# Redesigning a minibinder for a bacterial SHSP domain

The target was a bacterial protein containing an SHSP (small heat shock protein) domain, and the sequence used may be just one domain of it.

Target sequence: MVDLLEEEFNMVDDQMRYQLKDNKLYIEIAIPADLKEVVSEDNLSSSGKTYRVYSNGTNRKFIKEKEYKSLQVQINSYLSVKDSEKL

Starting binder, 85 residues: LSAFAKRYGRVIRIVIKIPNSNLVARRVKGPGGTPAIAAVLNEENMSPEQAKAARAAFDAFAKADPDDPLEKLPPPFVFEDEDDQ

The site centred on two exposed target strands. The binder's first strand paired with target Leu25 to Ile29, and its third with target Gln72 to Tyr78, while two binder helices rested alongside. All structures and binding effects described here came from a prediction model, and none was measured in a laboratory.

Each design added substitutions to the baseline, meaning the best binder so far.

## 1. Ile14Leu + Ala39Val + Asp59Lys

Binder Ile14 and Ala39 made backbone hydrogen bonds with target Ile27 and Gln74, and Asp59 formed a salt bridge with target Arg60. The substitutions were predicted to leave binding about the same and were not kept. Both backbone bonds survived and Leu14 packed against target Ile27, while Lys59 lost the salt bridge, which may therefore have been dispensable.

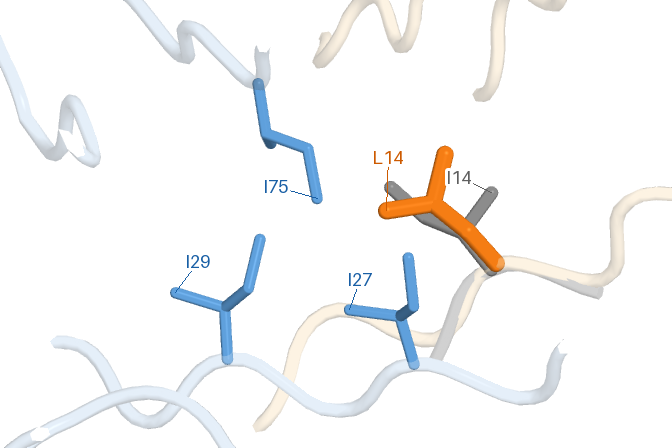
Ile14Leu near target Ile27, Ile29 and Ile75, with the old side chain gray, the new one orange and target residues blue. Dashes in these pictures mark polar contacts in a single prediction; the text follows the consensus of the predictions, so the two can differ.

## 2. Phe4Gln + Ile37Thr + Asn42Thr

Binder Phe4 lay across target Met11, Gln15 to Arg17 and Glu28 to Ala30. Ile37 paired with the backbone of target Asn76, and Asn42 touched target Leu71. By the model, this design was about as likely to bind, so the baseline stayed. Gln4 touched only target Asp14, Thr37 kept its pairing, and Thr42 grazed target Ser70 and Leu71. The broad aromatic contact apparently mattered less than its size suggested.

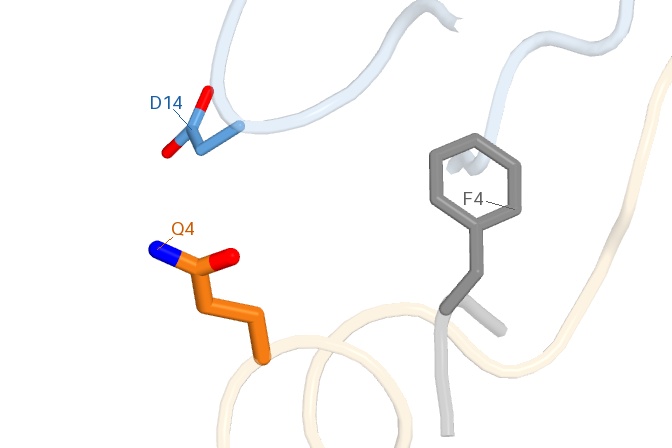
Phe4Gln beside target Asp14, with the old binder laid onto the new pose.

## 3. Phe4Met

Here the binder's ring on the target patch around Met11 was replaced alone. Predicted binding hardly moved, and Phe4 remained. The flexible methionine reached only target Met11, again suggesting that the ring was not essential.

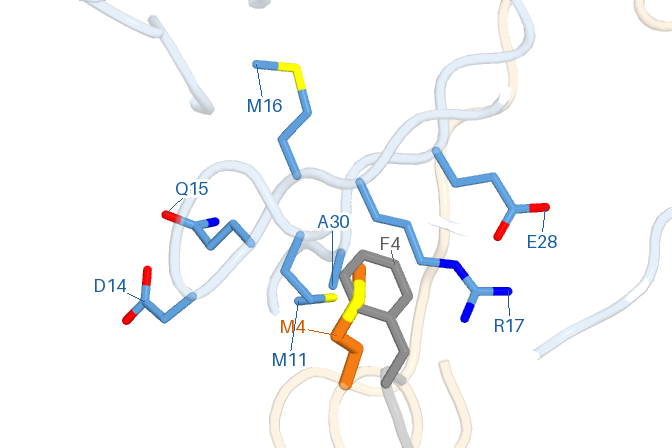
Phe4Met with target Met11, Asp14 to Arg17, Glu28 and Ala30.

## 4. Ile16Met

Binder Ile16 hydrogen-bonded to target Leu25, backbone to backbone. Methionine was predicted to make no real difference and was dropped. The bond persisted, probably because either side chain allows the same strand pairing.

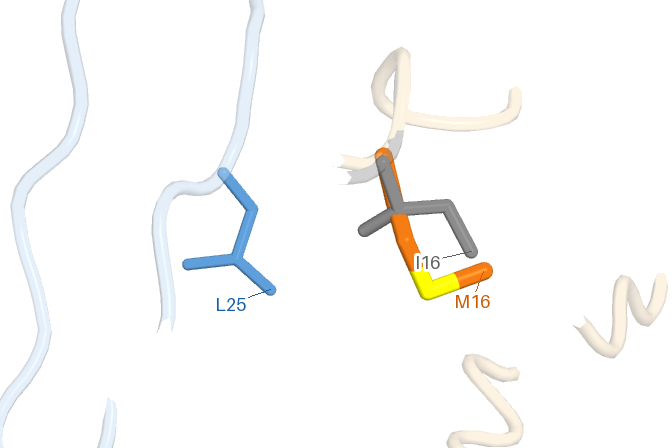
Ile16Met beside target Leu25.

## 5. Arg10Met + Pro31Glu + Asp68Gly

Binder Arg10 packed against target Ile31 and Ala33 and hydrogen-bonded to both their backbones. Pro31 also touched target Ile31, whereas Asp68 had no steady partner. The set was predicted to impair binding and was discarded. Met10 lost the bond to target Ala33, which its side chain cannot donate, and the charged Glu31 left the greasy target Ile31. Either loss could have contributed, as could added flexibility from Gly68.

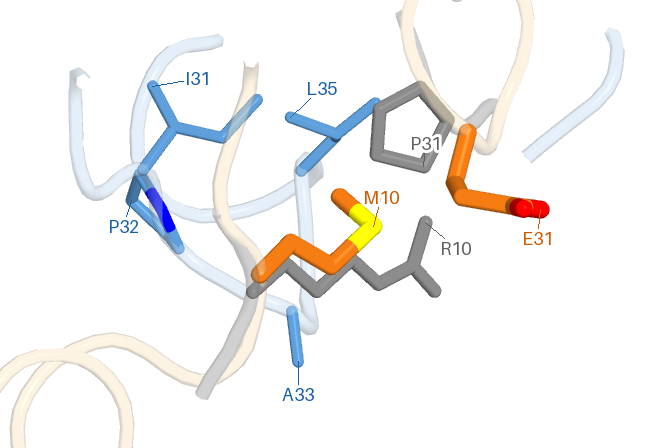
Arg10Met + Pro31Glu near target Ile31, Pro32, Ala33 and Leu35.

## 6. Ile12Gly

Binder Ile12 paired with target Ile29 and leaned on target Ile31. Removing its side chain left predicted binding essentially unchanged, and the baseline held. Gly12 kept the backbone bond, and binder Val11 and Pro31 picked up contacts with target Ala30 and Ile29, perhaps compensating for the lost packing.

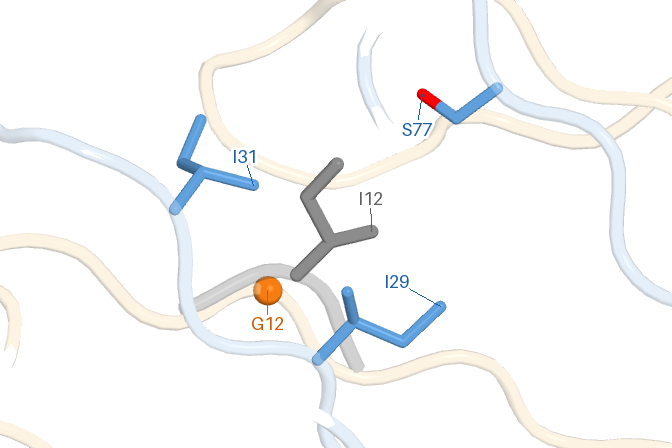
Ile12Gly with target Ile29, Ile31 and Ser77.

## 7. Phe4Tyr + Arg10Met + Asp59Gly

These substitutions altered the binder's ring on the Met11 patch, its arginine at target Ile31 and Ala33, and its salt bridge to target Arg60. They were predicted to diminish binding sharply and were rejected. The model could not place the binder reliably, leaving no contacts to interpret. Arg10Met, shared with design 5, was a suspect, but a hydroxyl on the patch or a glycine loosening the second helix might also have hurt.

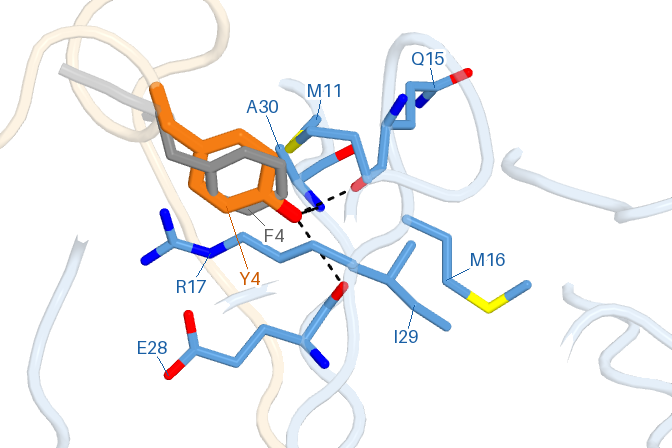
Phe4Tyr with target Met11, Gln15 to Arg17 and Glu28 to Ala30.

## 8. Leu41Ile

Binder Leu41 met target Gln72 through both backbone pairing and packing. With isoleucine, the binder was less likely to bind, by the model, so leucine stayed. Both contacts remained, and binder Asn42 and Glu43 even gained hydrogen bonds to the target. The contacts did not explain the decline, though leucine's shape may simply have fitted better.

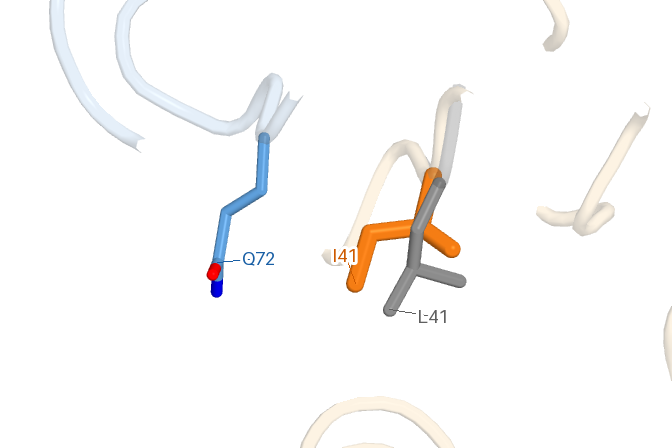
Leu41Ile beside target Gln72.

## 9. Pro35Arg

Binder Pro35 packed against target Tyr78, and its backbone bonded to target Ser77 and Tyr78. Arginine was predicted to improve binding, and this design became the baseline. Arg35 made the same contacts, while binder Asp67 gained a hydrogen bond to target Tyr78. Proline is rigid and lacks a backbone NH, so replacing it plausibly let the strand settle more comfortably.

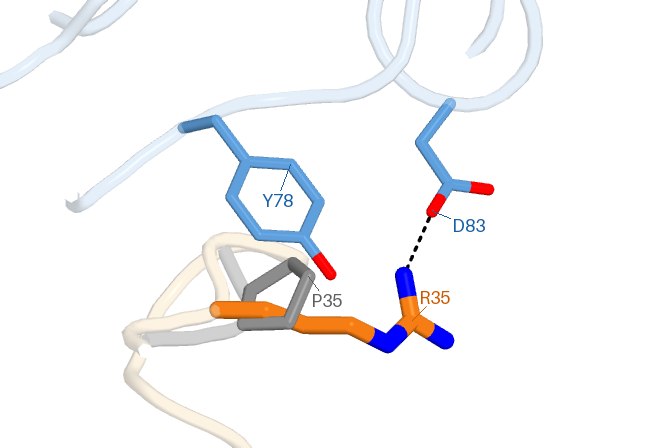
Pro35Arg near target Tyr78 and Asp83.

## 10. Phe4Leu + Arg55Phe + Asp59Glu

Binder Phe4 still covered the Met11 patch, Arg55 only brushed target Gln72, and Asp59 paired with target Arg60. Predicted binding stayed level, and the substitutions were set aside. Leu4 retained much of the packing, Phe55 remained peripheral and Glu59 preserved the salt bridge, so the interface chemistry had probably changed little.

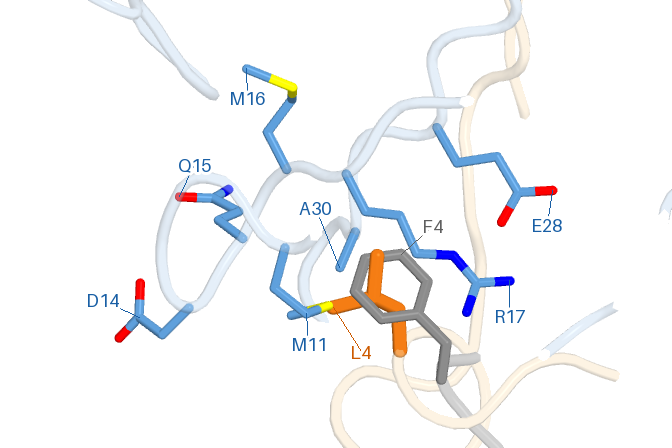
Phe4Leu with target Met11, Asp14 to Arg17, Glu28 and Ala30.

## 11. Tyr8His + Ile12Tyr + Leu41His

Binder Tyr8 touched target Ala30 and paired with the backbone of target Ala33. Ile12 contacted target Ile29 and Ile31, and Leu41 paired with target Gln72. The model made this combination less likely to bind, and it went no further. His8 and Tyr12 added hydrogen bonds to target Asp14 and Ser77, and His41 kept its pairing, so the contacts gave no clear cause. Losing Leu41 was a candidate, given design 8.

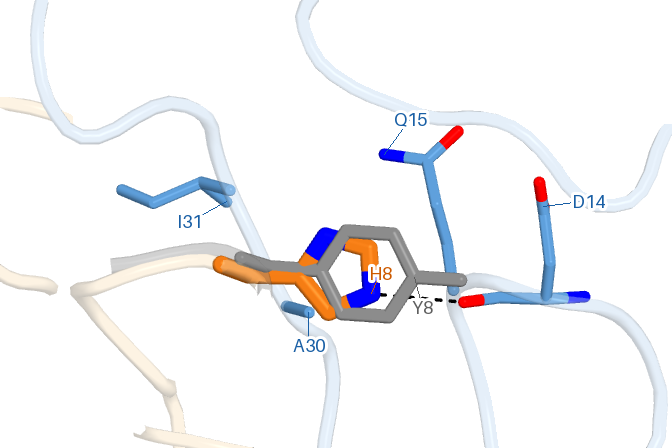
Tyr8His near target Asp14, Gln15, Ala30 and Ile31.

## 12. Tyr8Ala + Gly32Met + Asp67Asn

Binder Tyr8 sat against target Ala30 and Ala33, Gly32 skimmed target Leu35 and Leu79, and Asp67 bonded to target Tyr78. No appreciable change in binding was predicted, and the baseline stood. Ala8 lost steady contact, Met32 packed against target Leu35, and Asn67 shifted to target Asn43, Ser45, Thr50 and Arg52. Gains and losses may have cancelled.

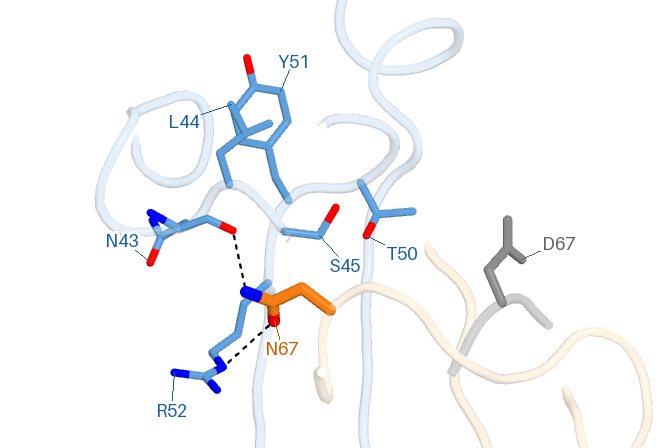
Asp67Asn with target Asn43 to Ser45 and Thr50 to Arg52, the old binder laid onto the new pose.

## 13. Ala36Val

Binder Ala36 rested against target Ser77. Valine was predicted neither to boost nor to diminish binding and was not adopted. It touched the same serine, so the extra bulk seemed to fit without finding a new partner.

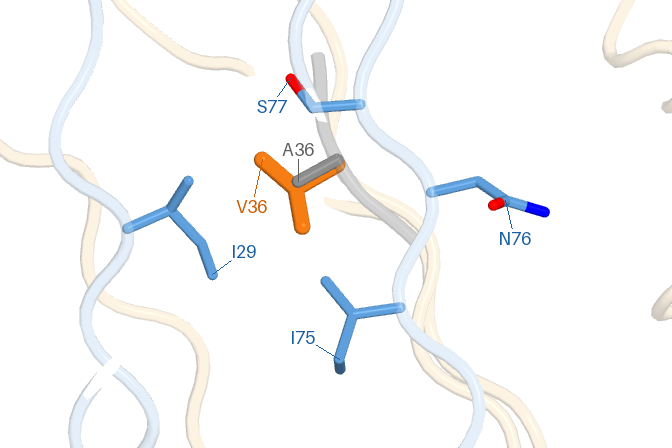
Ala36Val among target Ile29, Ile75, Asn76 and Ser77.

## 14. Val15Pro + Ile18Val + Thr34Val

Binder Val15 touched target Lys24 and Tyr26. Ile18 paired with target Asn23 amid target Leu20, Lys24, Tyr68 and Leu71, and Thr34 lay against target Ile31 and Leu35. Together the substitutions were predicted to boost binding, and all entered the baseline.

Pro15 kept target Tyr26, Val18 gave up only target Leu20, and Val34 additionally reached target Val53. Trading threonine's hydroxyl for a methyl plausibly suited that hydrophobic cluster, though no substitution was tested alone.

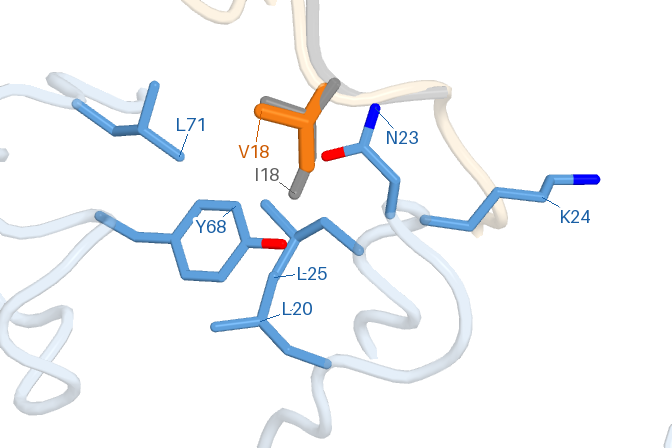
Ile18Val with target Leu20, Asn23 to Leu25, Tyr68 and Leu71.

## 15. Ile37Tyr

Binder Ile37 paired with and packed against target Asn76. Tyrosine was predicted to impair binding, so isoleucine was retained. Tyr37 added a hydrogen bond to target Asn76 and reached target Tyr78, but binder Ile12 and Ile14 lost their packing on target Ile29 and Ile27. Since threonine was tolerated in design 2, the large ring may have disturbed the overall fit.

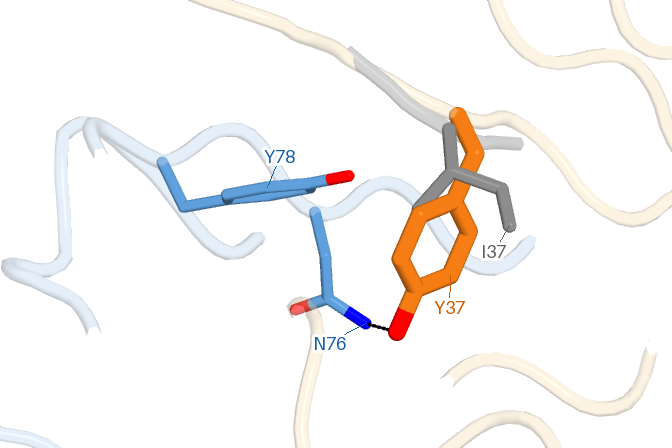
Ile37Tyr beside target Asn76 and Tyr78.

## 16. Val18Ile + Glu44Asp + Ala62Pro

Binder Val18 sat among target Asn23, Lys24, Tyr68 and Leu71. Glu44 hydrogen-bonded to target Ser70, and Ala62 lay at the fringe of target Arg60 and Gln74. This design was less likely to bind, by the model, and was not kept. Ile18 regained target Leu20, Asp44 held its bond, and Pro62 touched target Gln74. Proline may have strained the second helix, or valine may have suited position 18 better.

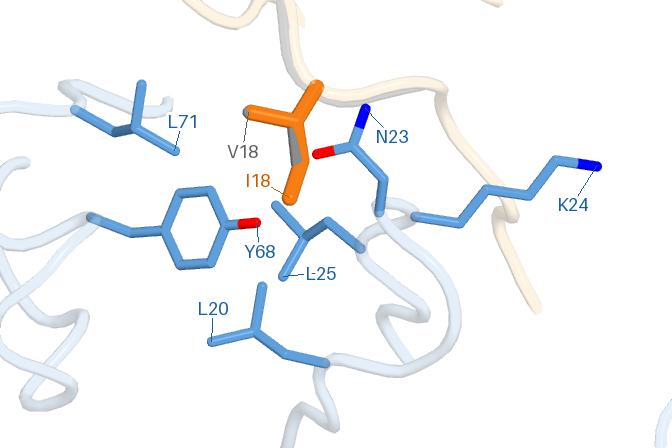
Val18Ile with target Leu20, Asn23 to Leu25, Tyr68 and Leu71.

## The resulting binder

Design 14 was the best overall, carrying Val15Pro + Ile18Val + Thr34Val + Pro35Arg. By the model, it was far more likely to bind than the starting binder, with a confidently placed interface.

Final sequence: LSAFAKRYGRVIRIPIKVPNSNLVARRVKGPGGVRAIAAVLNEENMSPEQAKAARAAFDAFAKADPDDPLEKLPPPFVFEDEDDQ

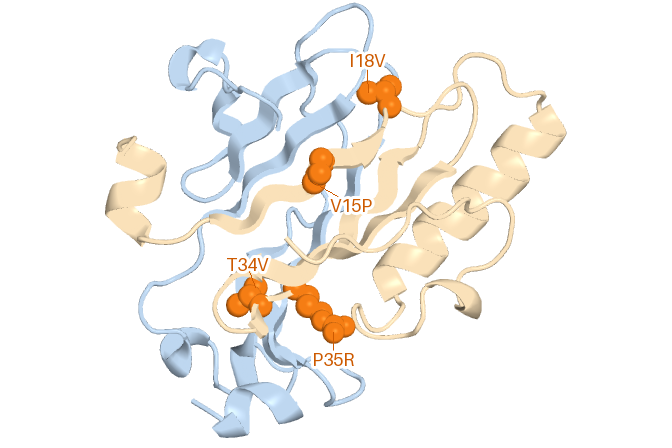
The final complex, with the target pale blue, the binder pale orange and side chains that differ from the start as orange spheres.

## What this target wants

The predictions favored backbone pairing along both target strands, through binder positions 12, 14 and 16 on one side and 35, 37, 39 and 41 on the other. Several tolerated new side chains, but the model preferred arginine to proline at 35, isoleucine to tyrosine at 37, and leucine at 41.

As a group, it also favored small nonpolar binder residues: Pro15 on target Tyr26, Val18 by target Tyr68 and Leu71, and Val34 against target Ile31, Leu35 and Val53. Position 4 accepted several side chains, and the salt bridge at 59 appeared optional.

On weaker evidence from combined substitutions, the predictions favored keeping binder Arg10 and Pro31 near target Ile31 and avoiding glycine or proline in the second helix. Extra hydrogen bonds alone did not ensure better predicted binding.